# Fitting a nanobody to an IclR helix-turn-helix protein

This site on an IclR helix-turn-helix domain-containing protein posed a problem of mixed chemistry. Nonpolar helical surface lay beside acidic loop residues and arginines, so a binder had to cover the greasy parts without leaving buried charges unpaired.

Target sequence: MSTETPDPLVRMAITPVLRAAAQRGACITYRDLASEAGIEAPHSIHRTTLALEAMMRDDHAAGRPLLAALAISKRGIPAPGFFQLLRELGRYDGPDEGAEAERHHARELDAALAHWGQPDA

Starting nanobody (VHH): EVQLVESGGRLVRTGGSLRLSCAASGSTSSIRVIGWFRQAPGKEREVVALILIRSGLTWHADFVKGRFTISRDNAKNTVYLQMNSLKPEDTAVYYCAARLSGKLGYYWGQGTQVTVSS

Folding the sequences together gives this model.
């Protein structure tokens, strides 16, 4: 089975977009994140998501809030993979959707905005 | 087609400064990202800095923060890497590369050698 390795160049390109969104106090959709970072087809959303997951692991290991919490679907919540990785990391033990997932995402997002919204973060 | 031409690489002393240039020509309106990369002998190529053309946002690797700055001159389709406080470990071939709209991967220049002596 393939285990896809994230492209580090994708991660490096989306990082300044996410930090700018944090400084505005706003989330960004996966589609807009990929577009603004110049991540082109094919599979731009998938490749972006792999990079977001790598960022989640690094932020978690460093004890930082998750910058990736700013990335959401057009429905206003992260994709199921976000919650699946949170469970793997021991940060969350609930379902991939619904009120519990939404409340937990809000907590992760609040922490991320507070930390990453600062100019020197 | 896009062509990228690096210039400015040379021998400098530790603590010195150097500015690299990357001149882009051809179908430059399709460029979305320009970056500087480097490869030292026996090492893998590594990204040094990126600039996102639409927004002007930049990213720098931790090993160069505070010392290197990527910037751009829109009038000349030129991207620069200002390199200050140079160290021997900065010795490498430096490459300019661009990501284009609708294309996978980066389009690379030929590289320019930077050598930092003790």
């Amino acid at each position: 089975m393939s285990t896809e390795t994230p492209d580090p160049l994708v991660r490096m390109a989306i990082t300044p977009v996410l930090r700018a969104a944090a400084q505005r106090g706003a989330c960004i959709t996966y589609r807009d994140l990929a577009s603004e970072a110049g991540i082109e087809a094919p599979h731009s959303i998938h490749r972006t998501t792999l990079a977001l997951e790598a960022m989640m692991r690094d932020d978690h290991a460093a004890g930082r809030p998750l910058l990736a919490a700013l990335a959401i679907s057009k429905r206003g919540i992260p994709a199921p993979g976000f919650f699946q990785l949170l469970r793997e990391l021991g940060r969350y033990d609930g379902p991939d959707e619904g009120a519990e997932a939404e409340r937990h995402h809000a907590r992760e997002l609040d922490a991320a905005l507070a930390h990453w919204g600062q100019p020197d973060a | 087609e896009v062509q990228l031409v690096e210039s400015g690489g040379r021998l400098v002393r530790t603590g010195g400064s150097l500015r690299l240039s990357c001149a882009a020509s051809g179908s430059t309106s399709s460029i979305r990202v320009i970056g500087w990369f480097r490869q030292a002998p026996g090492k893998e190529r590594e990204v040094v800095a990126l600039i996102l053309i639409r927004s002007g946002l930049t990213w720098h690797a931790d090993f160069v923060k505070g010392r290197f700055t990527i910037s751009r001159d829109n009038a000349k389709n030129t991207v620069y890497l200002q390199m200050n406080s140079l160290k021997p470990e900065d010795t490498a071939v430096y490459y300019c590369a661009a990501r284009l709209s609708g294309k996978l991967g980066y389009y690379w220049g030929q590289g320019t050698q930077v050598t930092v002596s003790s």

All structures and effects on binding here were computed, not measured, and may be mistaken. Numbering is sequential along each chain, with no antibody scheme. Every mutation was in the nanobody, and each mutant was built on and compared with the best design so far.

## 1. L52V+L57S

In CDR2, Leu52 rested on target Ala13, and Leu57 covered target Pro16, Val17 and Ala20. The mutant was a poorer predicted binder than the starting design. It could not be placed reliably, but both smaller side chains probably sacrificed nonpolar contact.

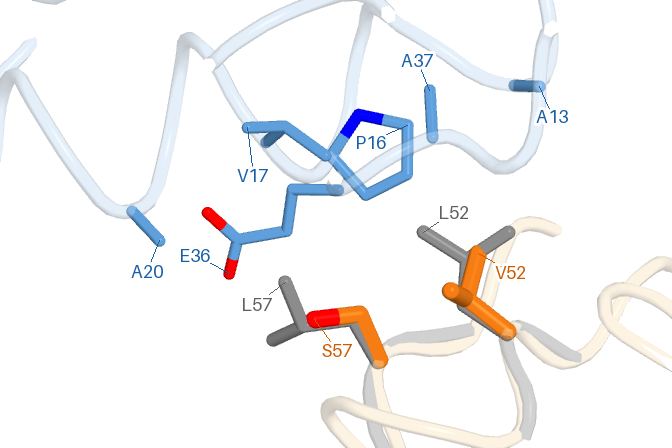
L52V+L57S overlaid on the earlier pose, with old side chains gray, new ones orange, and target residues including Ala13, Pro16, Val17 and Ala20 blue. Only one of the repeated predictions is pictured each time, with dashes for its possible hydrogen bonds; some don't hold up in repeat predictions, and the text doesn't count them.

## 2. L57D+L100R

Leu57 lay on the target's Pro16, Val17 and Ala20, while Leu100 in CDR3 grazed target Glu40. These mutations were predicted to diminish binding. No dependable structure emerged, though burying aspartate against a nonpolar patch would likely be costly.

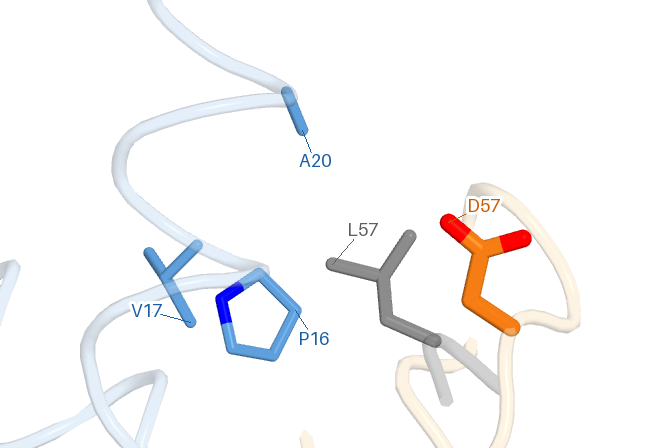
L57D beside target Pro16, Val17 and Ala20.

## 3. T58Y+S101N

Thr58 and Ser101 only brushed target Pro16 and Glu40, respectively. Replacing them gave a poorer predicted binder. Its placement was uncertain, and such light contacts did not explain the loss.

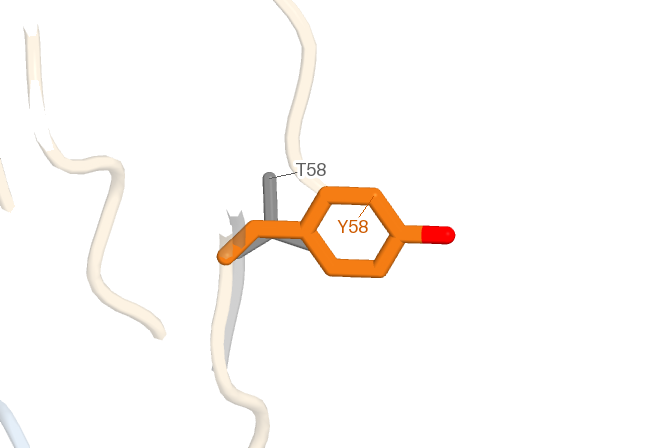
T58Y, with no target residue near enough to draw.

## 4. S55Q+L104N

Ser55 skimmed target Glu36, and Leu104 sat against target Pro42. Predicted binding diminished, and the complex could not be modelled with confidence. Polar asparagine may have suited the proline ring less well than leucine.

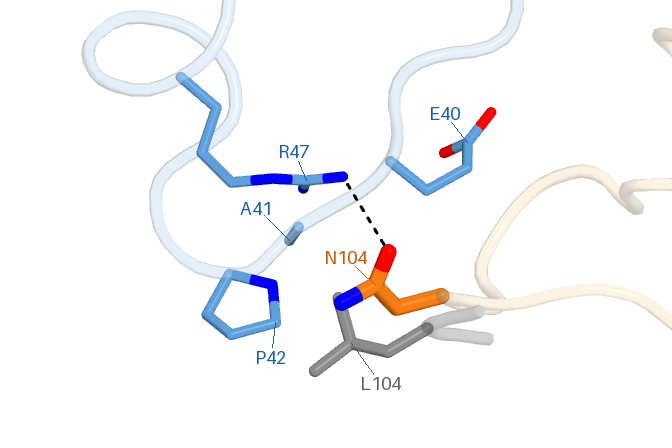
L104N near target Glu40, Ala41, Pro42 and Arg47.

## 5. R54I+R99F

Arg54 hydrogen-bonded to target Ser35, including its backbone, while Arg99 lay near the like charge of target Arg47. This mutant was a poorer predicted binder, with no trustworthy pose. Losing the arginines' polar interactions perhaps outweighed any relief from repulsion.

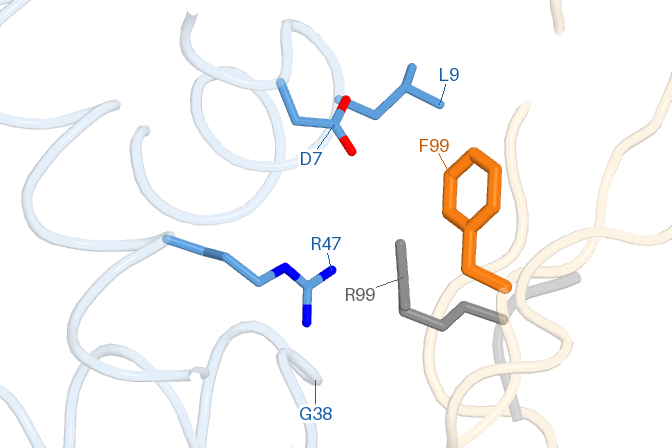
R99F among target Asp7, Leu9, Gly38 and Arg47.

## 6. L52A+L100M

Leu52 contacted target Ala13, and Leu100 just reached target Glu40. The pair was predicted to diminish binding, so the starting design stayed. The new geometry was unclear, but alanine may have left a gap over the helix.

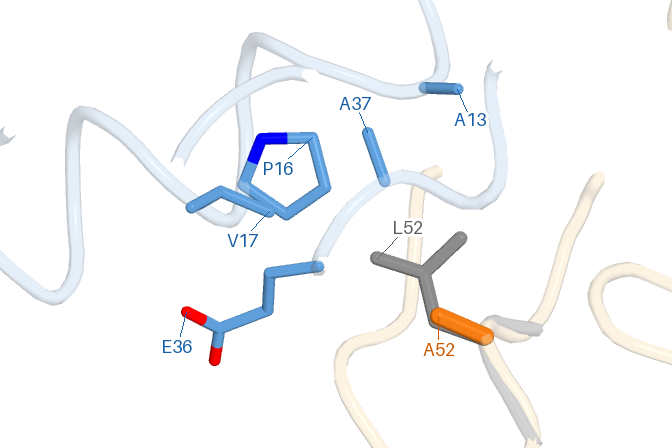
L52A overlaid on the earlier pose, near target Ala13, Val17 and Ala37.

## 7. S101R+G102R

Ser101 and Gly102 in CDR3 both lay at the edge of target Glu40. The mutant was a better predicted binder and became the best design so far. Arg101 packed against that glutamate, Arg102 made a backbone hydrogen bond to it, and Leu52 gained contact with target Ala37. Positive charge plausibly suited this acidic loop, although neither new arginine formed a salt bridge and their contributions were not separated.

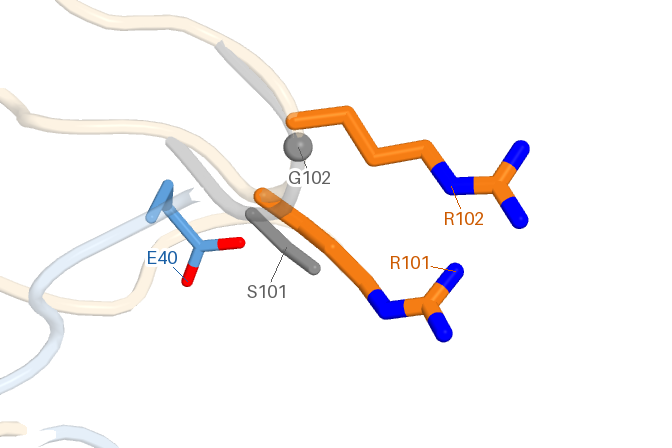
S101R+G102R beside target Glu40.

## 8. L50V+R102G

Leu50 in CDR2 pressed on target Met12 and Ala13, and Arg102 had its backbone hydrogen bond to target Glu40. Together the mutations were predicted to boost binding greatly, and both were kept alongside Arg101.

Val50 only grazed target Leu9 and Met12, and Gly102 skimmed the target's Glu40 loop. Elsewhere, Phe37 gained packing with target Pro8, and Tyr106 packed against and hydrogen-bonded to target Asp7. Val47 lost contact with target Leu9, and Arg54 lost a hydrogen bond to target Ser35. The smaller valine may have let the nanobody settle differently, though it was never tested alone.

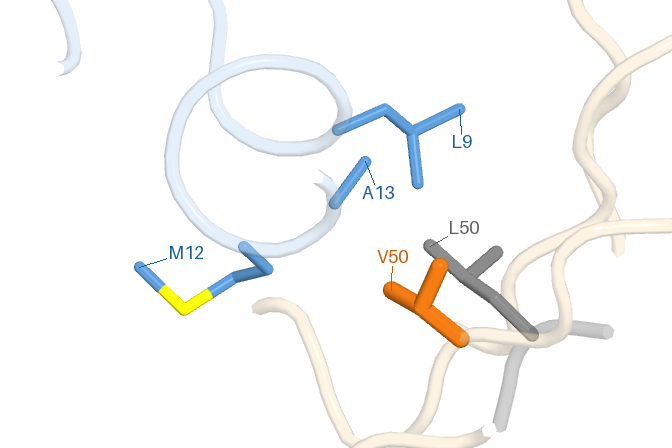
L50V facing target Leu9, Met12 and Ala13.

## 9. R32K+R54Y

Arg32 in CDR1 formed a salt bridge with target Glu40, while Arg54 now scarcely met target Ser35. The result was a poorer predicted binder. Lys32 kept the bridge and reached target Gly38 and the backbone of Ser35, whereas Tyr54 found no stable partner. These contacts offered no clear reason for the decline.

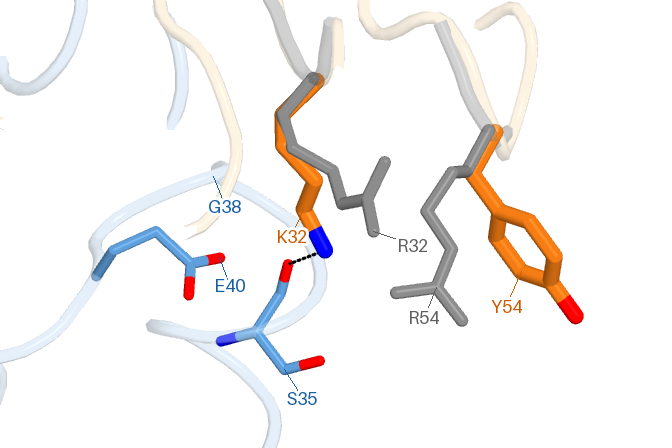
R32K+R54Y with target Ser35, Gly38 and Glu40.

## 10. R99K+K103W

Arg99, still near target Arg47, now made a salt bridge with target Asp7 and lay against target Leu9. Lys103 brushed target Ala41. Mutating both diminished predicted binding.

Lys99 packed on target Val10 instead, and Trp103 made no lasting contact. Arg54 gained a salt bridge to target Glu40, but Leu52 and Leu104 lost their packing with target Ala37 and Pro42. Lysine probably could not reproduce the reach and shape of arginine's charged group.

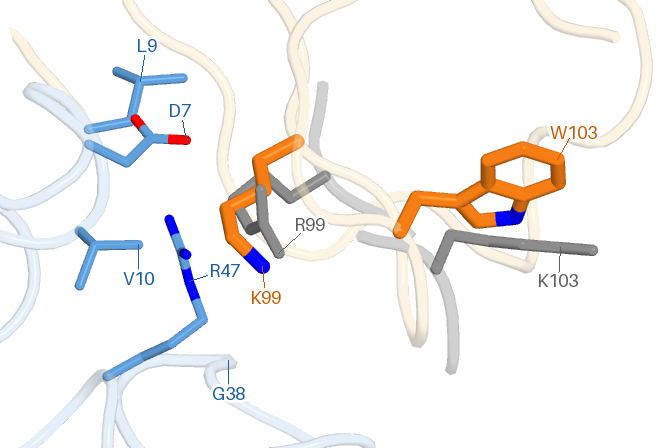
R99K+K103W with target Asp7, Leu9, Val10 and Arg47.

## 11. R32N+R101S

Both arginines engaged target Glu40, Arg32 through a salt bridge and Arg101 through packing. The mutant was a far poorer predicted binder. Ser101 still packed there, while Asn32 contacted target Gly38 and hydrogen-bonded to its backbone. Removing two positive charges beside the glutamate was a likely cause.

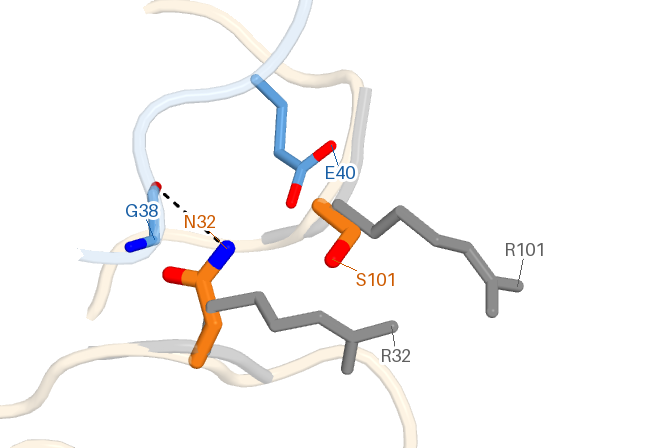
R32N+R101S near target Gly38 and Glu40.

## 12. T58V+G102R

Thr58 lightly touched target Pro16, as Gly102 did target Glu40, Ala41 and Pro42. Predicted binding was essentially unchanged, and neither mutation was kept. Both new residues stayed marginal, although Arg101 gained a salt bridge to target Glu40. This hinted that L50V mattered more than R102G in mutant 8.

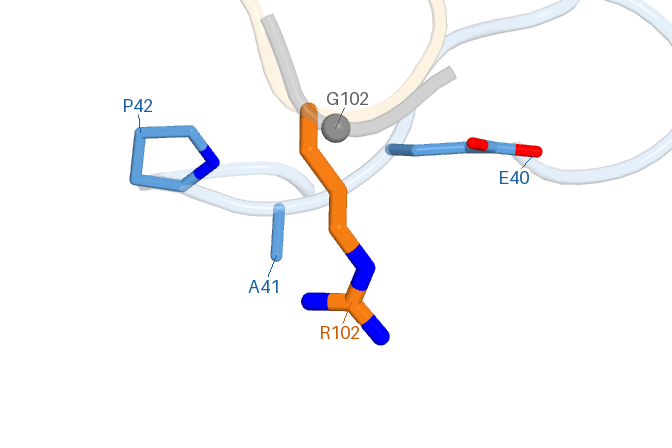
G102R alongside target Glu40, Ala41 and Pro42.

## 13. R32I+R99W

Arg32 and Arg99 held salt bridges to target Glu40 and Asp7, and Arg99 also leaned on target Leu9. These replacements were predicted to diminish binding sharply. No reliable pose was found, plausibly because neither hydrophobic side chain could pair with a carboxylate.

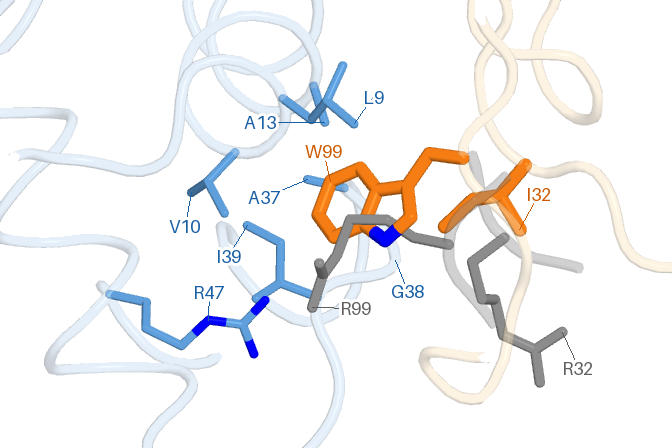
R32I+R99W among target Leu9, Ala37, Gly38 and Arg47.

## 14. L57S+L104P

Leu57 covered target Pro16, Val17 and Ala20, and Leu104 met target Pro42 and Arg47. A much poorer predicted binder resulted, with its position unresolved. Serine likely gave up nonpolar packing, and proline may also have distorted CDR3.

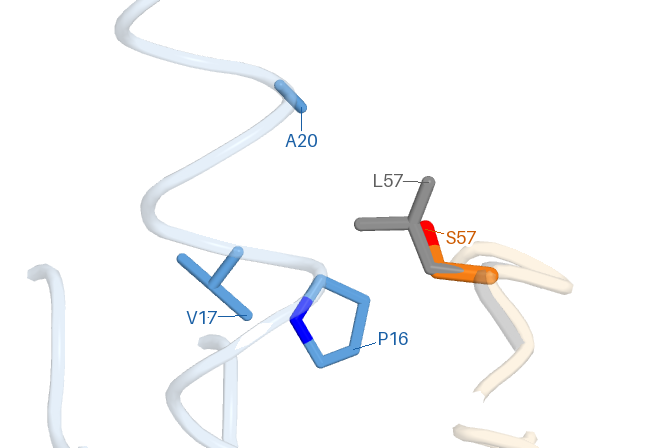
L57S overlaid on the earlier pose, by target Pro16, Val17 and Ala20.

## 15. L52R+R99Q

Leu52 lay against target Ala13 and Ala37, while Arg99 engaged target Asp7 and Leu9. Predicted binding was greatly diminished. The model was inconclusive about contacts, but a long, charged arginine probably fitted the alanines badly, and neutral glutamine could not retain a salt bridge.

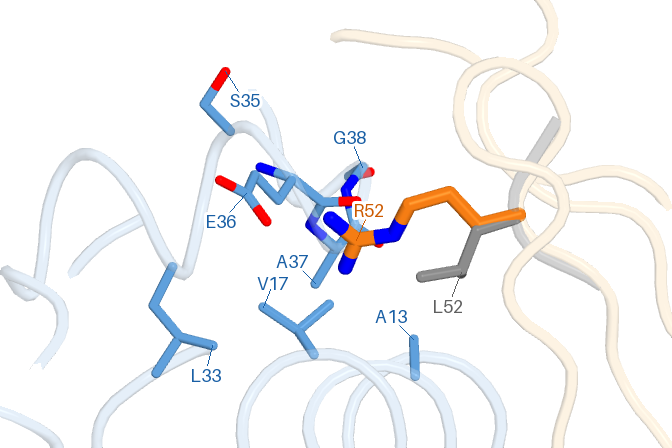
L52R overlaid on the earlier pose, near target Ala13, Val17, Glu36 and Ala37.

## 16. T58Y+L104Y

Thr58 grazed target Pro16, and Leu104 rested on target Pro42 and Arg47. The two tyrosines were predicted to boost binding and were carried forward. Each retained its predecessor's contacts, while Val47 gained packing with target Pro8, and Val50 with target Leu9 and Met12.

An aromatic ring offers proline and arginine a broad face, which may have favored Tyr104. T58Y had also appeared in the poorer mutant 3, but neither tyrosine was tested alone.

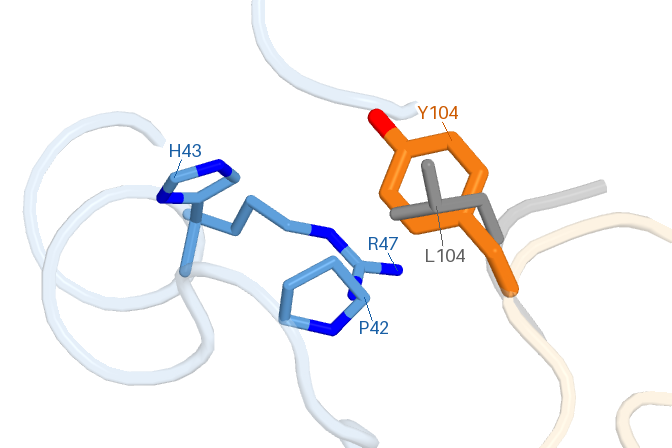
L104Y beside target Pro42, His43 and Arg47.

## 17. R32K+Y58T

Arg32 now packed against target Gly38, and Tyr58 just reached target Pro16. This mutant was a far poorer predicted binder. Lys32 kept that packing and added a salt bridge to target Glu40. However, Val47, Trp59 and Tyr104 lost contact with target Pro8, Arg19 and Arg47, respectively, and the nanobody's Lys65 approached the like charge of target Arg19. One salt bridge apparently could not offset these scattered changes.

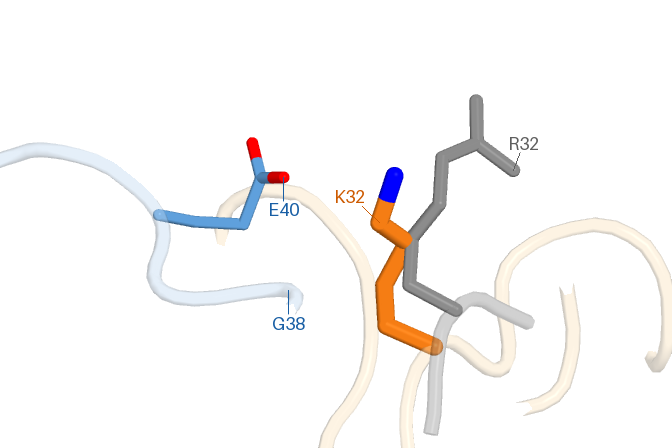
R32K next to target Gly38 and Glu40.

## 18. L57Y+R99D

Leu57 occupied the target's Pro16, Val17 and Ala20 patch, and Arg99 paired with target Asp7 beside target Leu9 and Arg47. The mutations were predicted to diminish binding severely, leaving no credible pose. Tyrosine may have been too bulky, and repulsion between Asp99 and target Asp7 may have outweighed any attraction to target Arg47.

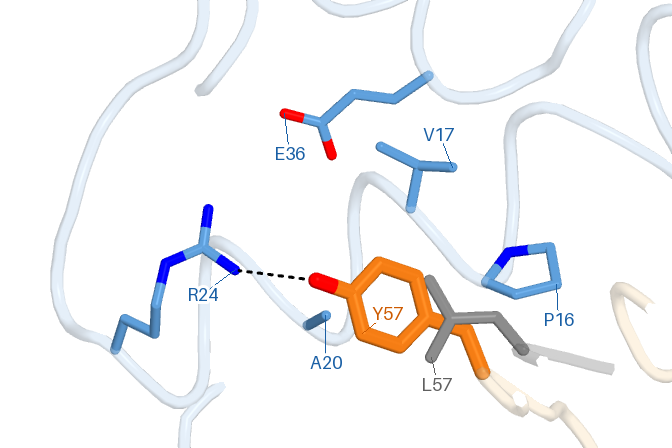
L57Y with target Pro16, Val17, Ala20, Arg24 and Glu36.

## 19. V33A+R101K

Val33 in CDR1 contacted target Leu9 and Gly38, while Arg101 now only brushed target Glu40. The mutant was a much poorer predicted binder and could not be placed with confidence. Lysine preserved the charge, so a cavity left by alanine was a plausible but unproven cause.

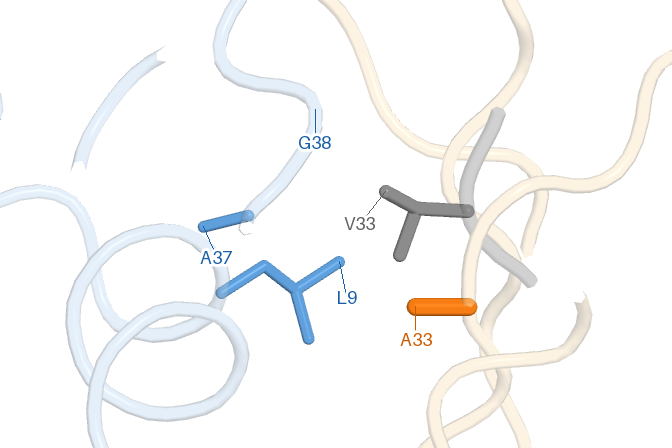
V33A near target Leu9, Ala37 and Gly38.

## What the predictions favored

Mutant 16, carrying L50V+T58Y+S101R+L104Y relative to the start, was the best overall. It was a far better predicted binder than the starting nanobody, with a confidently modelled interface.

Final sequence: EVQLVESGGRLVRTGGSLRLSCAASGSTSSIRVIGWFRQAPGKEREVVAVILIRSGLYWHADFVKGRFTISRDNAKNTVYLQMNSLKPEDTAVYYCAARLRGKYGYYWGQGTQVTVSS

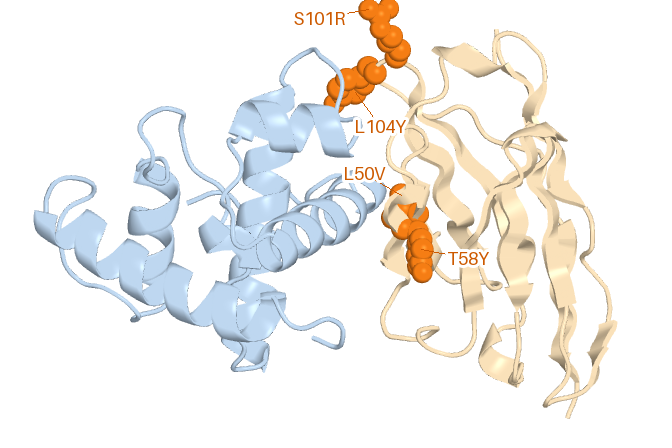
The final complex, with the target pale blue, the nanobody pale orange and side chains that differ from the start as orange spheres.

The predictions favored a closely fitted nonpolar face over the target's helices. The nanobody's Val33, Phe37, Val47 and Val50 together covered target Pro8, Leu9, Met12 and Ala13, while its Trp59 spanned target Met12 to Arg19. Leucine was favored at nanobody position 52, against target Ala37, and at 57, against target Pro16, Val17 and Ala20. Every mutant that replaced either leucine was a poorer predicted binder.

Around that face, the models favored nanobody Arg99 and Tyr106 as partners for target Asp7 and Leu9, despite the nearby target Arg47. They also favored arginines at nanobody positions 32 and 101 by the target's Glu40 loop, and tyrosine at 104 against target Pro42 and Arg47.

Mutations always came in pairs, so preferences at single positions remained inferences. Within that limit, the predictions argued against shrinking the nanobody's Val33, putting smaller, charged or bulkier residues at 52 or 57, placing asparagine or proline at 104, and replacing Arg32 or Arg99, even with lysine.